The target is a DNA replication complex GINS family protein from an unclassified Vulcanisaeta.

Target sequence: MLEVLIKRGVASLLDEDKIGSEEILKRVWLENRAPSELRELPRDFYVRARLSMVGGDQRSVRIYAQQLRELAQLRLRKILTLLAVNPGIADSRDFLDKLTIEEEELVKSIAPIIREFLNAVVGLQ

Starting nanobody (VHH) sequence: QVQLVESGGGLVQAGGSLRLSCAASGYTSSILQIGWFRQAPGKEREGVAAMIISVGEPLYADSVKGRFTISRDKGKNTVYLQMDSLKPEDTATYYCAAYIQTSDGGLKLQWGQGTQVTVSS

Structure prediction before any mutation:
Amino acid sequence: MLEVLIKRGVASLLDEDKIGSEEILKRVWLENRAPSELRELPRDFYVRARLSMVGGDQRSVRIYAQQLRELAQLRLRKILTLLAVNPGIADSRDFLDKLTIEEEELVKSIAPIIREFLNAVVGLQ
Amino acid sequence: QVQLVESGGGLVQAGGSLRLSCAASGYTSSILQIGWFRQAPGKEREGVAAMIISVGEPLYADSVKGRFTISRDKGKNTVYLQMDSLKPEDTATYYCAAYIQTSDGGLKLQWGQGTQVTVSS
Repeated sequence: MLEVLIKRGVASLLDEDKIGSEEILKRVWLENRAPSELRELPRDFYVRARLSMVGGDQRSVRIYAQQLRELAQLRLRKILTLLAVNPGIADSRDFLDKLTIEEEELVKSIAPIIREFLNAVVGLQ
Repeated sequence: QVQLVESGGGLVQAGGSLRLSCAASGYTSSILQIGWFRQAPGKEREGVAAMIISVGEPLYADSVKGRFTISRDKGKNTVYLQMDSLKPEDTATYYCAAYIQTSDGGLKLQWGQGTQVTVSS
């Protein structure tokens, strides 16, 4: 796994693949710009963000991680709201194409649970 | 902490222009991003324009791109929104907003009180 190799110092992330704090702040703004719309992120965005923290000083990494957490939580709130309204979006390519790998795995794990819950509430089999 | 004060709102005819100002005071070195949101009656508050302080990069909503220009007076900690070619749909309360790094390492979105912009047809 490239992430493991970078953390062990065997490989490094190319500069054009690194995600700066300004890009995270831009993505936070985009999510806040239209609170009801989920913006597209590249599928490897969180992986590249985590790898971009490798080798940073402690304070800078802490600040960066908090900015990244803000972005992820804004997106998570939107994803969960959409799933609660219609867990069938987990089958929508248009929706899935907006997600990172981690977010898609989360959606695929949670959507069946939500669907089963809603069916149980109304007594459908 | 950080205080944000808007000015420059008013009534203008469609096709006209206005310039909004946001003066930031207090612990302004904590500001990471500053810009403008707006809210029309019955609608959600939406982002209009912002500037990422570290690189001076402007961000715009698609609906205002090419008509609105955000700029900053670095020496006075003042952010401006030049609004040209105004349309009735630009009518809203405009809020200055800043993303602030708090002392415990968190992020906080700080708001001004708002200024009214009304564009008549």

All structures and binding changes described here are computed predictions, not measurements.

## Variant 1: I52L, L59R, G105R

In the binder's CDR2 (numbered sequentially), I52 rests against target E22, L25 and K26, and L59 against target K26 and W29. G105 in CDR3 grazes target Q66. With I52L, L59R and G105R, the binder is predicted to bind more loosely, so the starting sequence remains the working design. No reliable pose emerges. Arginine near target K26 may be repelled, but the mutations cannot be judged separately.

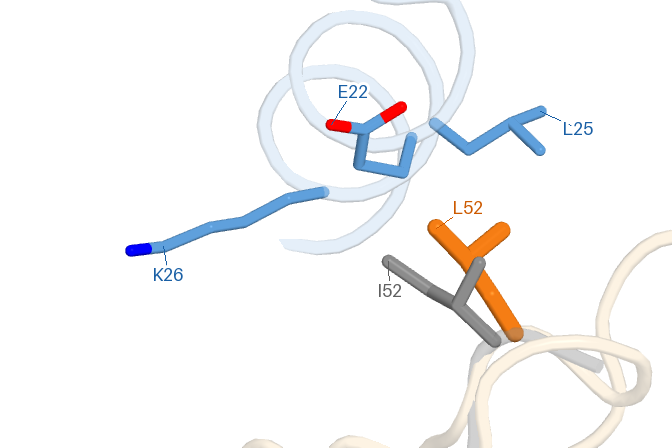
I52L overlaid on the earlier pose, with the old side chain gray, the new one orange, and target E22, L25 and K26 blue. Each close-up shows one of several predicted models, with close polar atoms joined by dashes; some don't hold up in repeat predictions, and the text doesn't count them.

## Variant 2: V55T

V55 in CDR2 lies against target E22. In the model, V55T appears favorable to binding, and it enters the working design. Threonine keeps the contact. It resembles valine in shape, and its hydroxyl may better suit an acidic neighbor, although no hydrogen bond is seen.

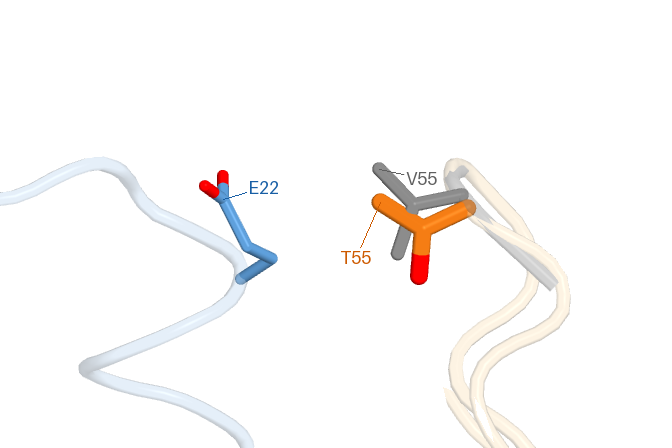
V55T beside target E22.

## Variant 3: I100Y, G105L

In CDR3, I100 has no stable target contact, while G105 forms a backbone hydrogen bond with target Q66. Together, I100Y and G105L improve the predicted affinity, and both are kept.

Y100 likewise lacks a stable contact. L105 exchanges the hydrogen bond for packing against target R59, R62 and I63, while binder A61 loses contact with target R33. Leucine covering I63 and the arginines' hydrocarbon stems could explain the gain, but an indirect contribution from Y100 remains possible.

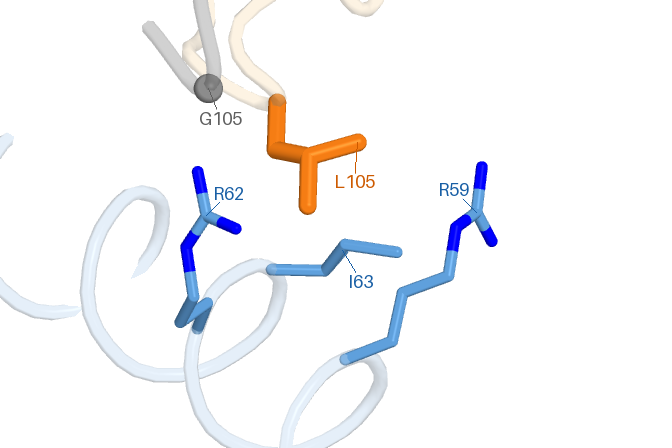
G105L with target R59, R62 and I63.

## Variant 4: L32N, Q101T, L107F

Binder L32 in CDR1 only brushes target L25 and Q67. In CDR3, Q101 contacts target I63, and L107 contacts target Q67 and E70. L32N, Q101T and L107F yield a better predicted binder, which becomes the working design.

Binder N32 settles against target L25, T101 retains I63, and F107 spans L25, Q66, Q67 and E70. In the framework, A61 regains target R33, and D62 forms a salt bridge with it. The broad phenyl ring plausibly fills the surface better than leucine, though this variant does not isolate its share.

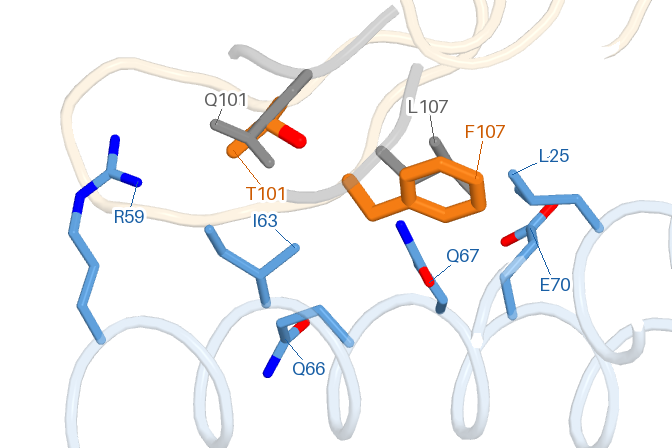
L107F and Q101T with target L25, I63, Q66, Q67 and E70.

## Variant 5: T101Y, L105S, F107P

Binder T101 touches target I63, L105 covers the patch from R59 to I63, and F107 spans L25, Q66, Q67 and E70. With T101Y, L105S and F107P, modelled binding is much looser, and the variant is dropped. Its pose is uncertain. Serine and proline offer less packing surface, proline may distort CDR3, and tyrosine may be too large.

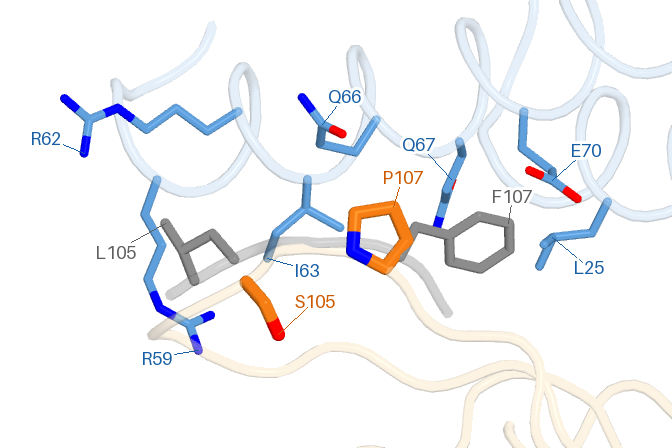
F107P and L105S overlaid on the earlier pose, near target L25, R62, I63 and E70.

## Variant 6: L59Q

Binder L59 sits against target K26 and W29. Placed in the working design, L59Q appears strongly unfavorable to predicted binding and is not kept. The model cannot place this variant reliably. The tryptophan ring and lysine stem probably need a nonpolar partner, which would also fit the loss in variant 1, where this position is arginine.

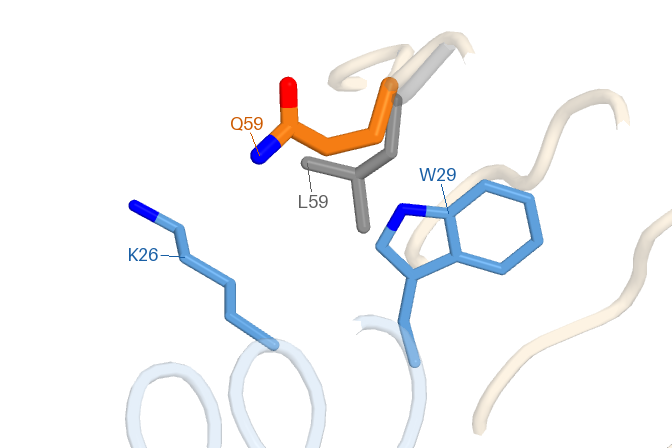
L59Q overlaid on the earlier pose, beside target K26 and W29.

## Variant 7: T101I, F107L

Binder T101 contacts target I63, and F107 contacts target L25, Q66, Q67 and E70. Introducing T101I and F107L severely compromises the computed affinity, so the working design stands. I101 still meets I63, while L107 keeps Q66, Q67 and E70 but loses L25. This modest contact change does not readily explain so large a loss.

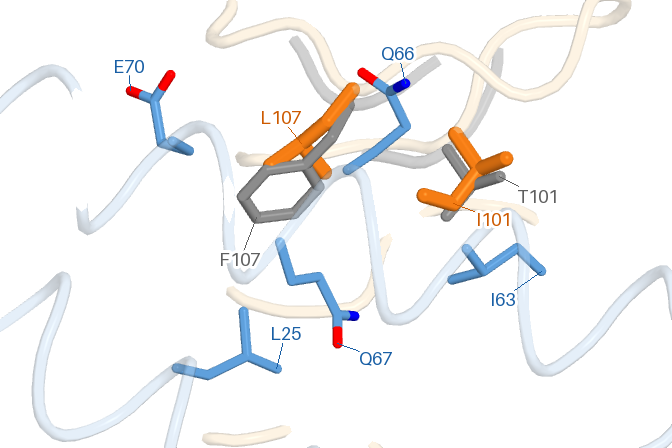
F107L and T101I with target L25, I63, Q66, Q67 and E70.

## Variant 8: F107L

F107L alone replaces the ring that links target L25 with Q66, Q67 and E70. The result is a poorer predicted binder, and F107 stays. Leucine reaches only Q67 and E70, supporting the value of the ring's wider coverage. The loss is smaller than in variant 7, suggesting that T101I carries its own cost there.

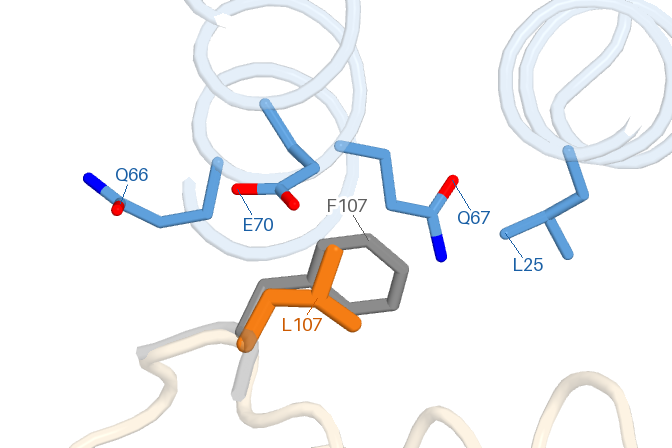
F107L with target L25, Q66, Q67 and E70.

## Variant 9: T101A

T101A trims the binder side chain that leans on target I63. The variant is expected to bind far more loosely and is set aside. No dependable pose is available. Alanine loses both bulk and a hydroxyl. Since isoleucine also seems costly, and glutamine serves in earlier working designs, polarity may matter here alongside packing.

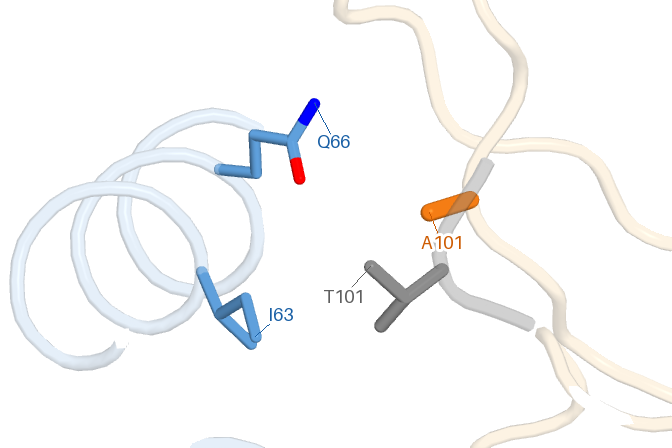
T101A near target I63 and Q66.

## Variant 10: L105F, F107Y

Binder L105 lies across target R59, R62 and I63, and F107 across target L25, Q66, Q67 and E70. In the model, L105F with F107Y appears highly unfavorable to binding, and neither is retained. F105 touches only R62, whereas Y107 keeps the same partners. A rigid ring may fit poorly at 105, although the added hydroxyl at 107 could also be costly to bury.

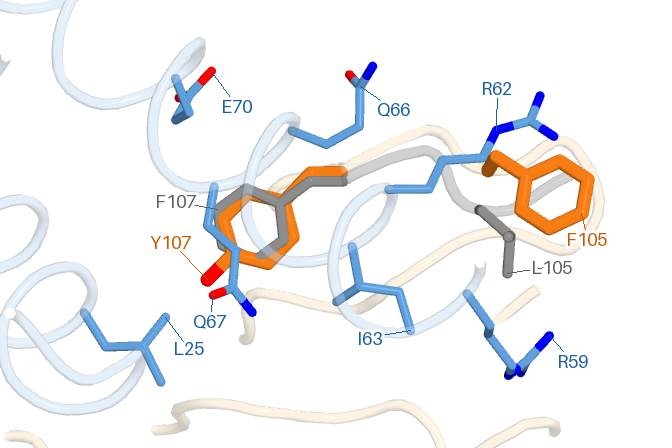
F107Y and L105F with target L25, R59, R62, I63 and E70.

## Variant 11: I52A, Y99L, G106Q

Binder I52 contacts target E22, L25 and K26. In CDR3, Y99 rests on target V28 and E70 and hydrogen-bonds to target N32 and E70, while G106 skims target Q66. I52A, Y99L and G106Q sharply reduce the predicted affinity and are discarded. The new contacts are unresolved. Leucine cannot make tyrosine's side-chain hydrogen bonds, alanine packs less, and replacing glycine may strain the loop; any could contribute.

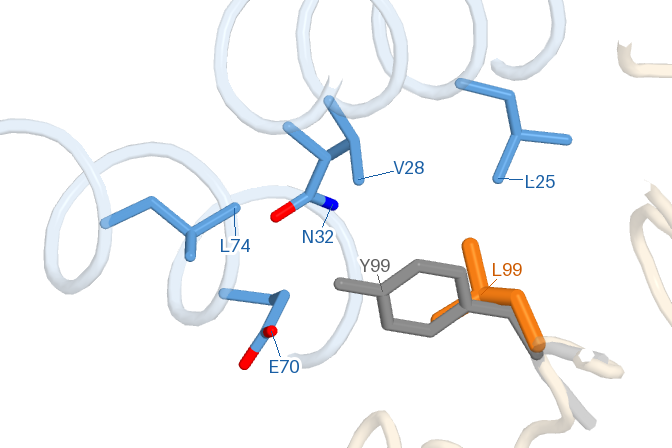
Y99L overlaid on the earlier pose, near target V28, N32 and E70.

## Variant 12: N32F, I52W

Binder N32 and I52 both touch target L25, and I52 also meets E22 and K26. N32F and I52W give a much poorer predicted binder, leaving the working design unchanged. The model finds no trustworthy arrangement. Two larger aromatic side chains may overcrowd the target helix around L25.

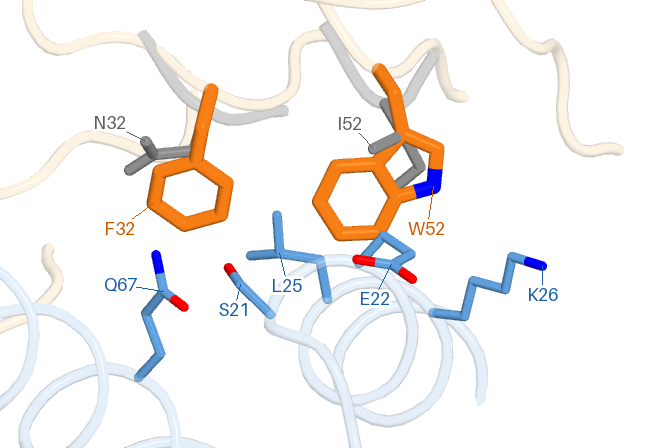
I52W and N32F overlaid on the earlier pose, near target E22, L25 and K26.

## Variant 13: Y99R

Binder Y99 combines packing against target V28 and E70 with hydrogen bonds to target N32 and E70. With Y99R, computed binding is far looser, so tyrosine stays.

R99 contacts target L25 and forms a salt bridge with E70, but gives up V28 and N32. Binder T101 and L105 both lose target I63, and the bridge from binder D62 to target R33 disappears. The new charge pair seemingly cannot compensate for disruption across the interface.

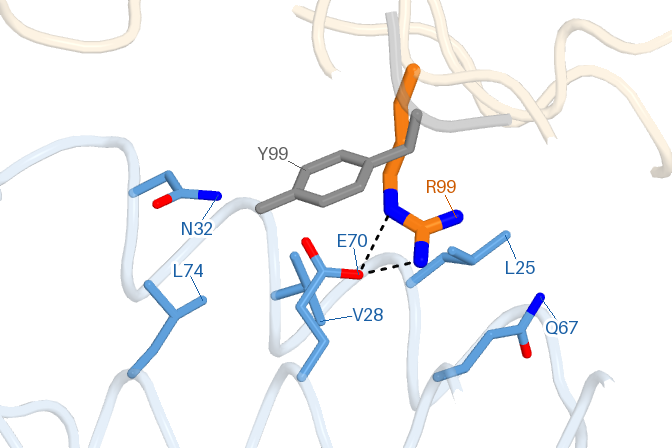
Y99R with target L25, V28, N32 and E70.

## Variant 14: I52Y, L59I

Binder I52 and L59 share target K26, with I52 also on E22 and L25, and L59 on W29. I52Y with L59I appears very unfavorable to modelled binding and is not adopted. With the pose uncertain, the cause is open: tyrosine may crowd the helix, or isoleucine's branching may fit W29 poorly.

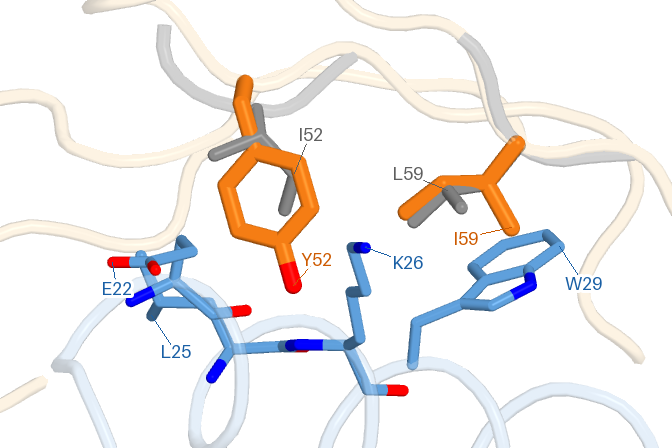
I52Y and L59I overlaid on the earlier pose, beside target E22, L25, K26 and W29.

## Variant 15: I52Y, L105T

Binder I52 meets target E22, L25 and K26, while L105 meets target R59, R62 and I63. I52Y and L105T greatly compromise the expected affinity, and neither is carried forward. Contacts cannot be assigned reliably. Threonine has less nonpolar reach than leucine, and an aromatic at 52 again accompanies a large loss, though never as the sole mutation.

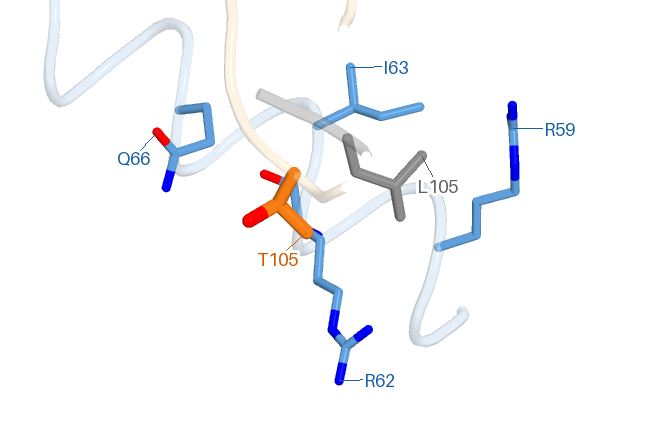
L105T overlaid on the earlier pose, near target R59, R62 and I63.

## The resulting design and the target's preferences

The best design is variant 4, which carries L32N, V55T, I100Y, Q101T, G105L and L107F. It is predicted to bind far better than the start, with moderate confidence in its interface.

Final sequence: QVQLVESGGGLVQAGGSLRLSCAASGYTSSINQIGWFRQAPGKEREGVAAMIISTGEPLYADSVKGRFTISRDKGKNTVYLQMDSLKPEDTATYYCAAYYTTSDLGFKLQWGQGTQVTVSS

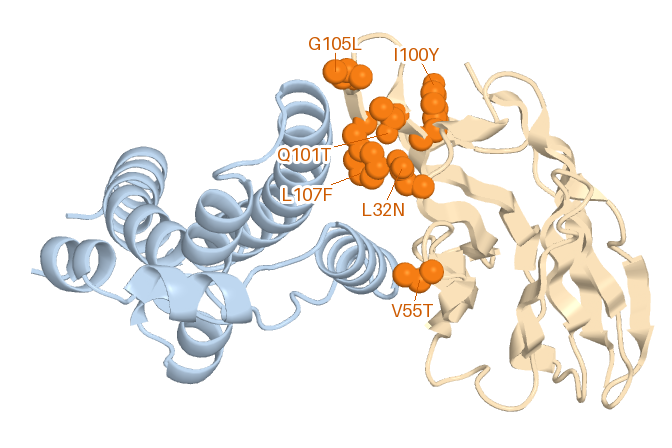
The final complex, with the target pale blue, the binder pale orange, and side chains that differ from the start as orange spheres.

The predictions favor closely fitted packing along the target's helices, much of it from CDR3. Single mutations support tyrosine at binder position 99 for hydrogen bonds to target N32 and E70, threonine at 101 against target I63, phenylalanine at 107 reaching from target L25 to E70, and leucine at 59 against target K26 and W29. They also support a small polar threonine at 55 beside target E22.

Combined mutations suggest, less firmly, medium-sized aliphatic side chains at binder positions 52 and 105. Around this core, salt bridges join binder E57 to target K26 and binder D62 to target R33, while binder Q33 and G47 hydrogen-bond to the target backbone.

In the binder, the predictions argue against polar or charged residues at 59, trading Y99 for a salt bridge, alanine or isoleucine at 101, and shrinking F107. More tentatively, they disfavor both aromatic and small side chains at 52 and 105.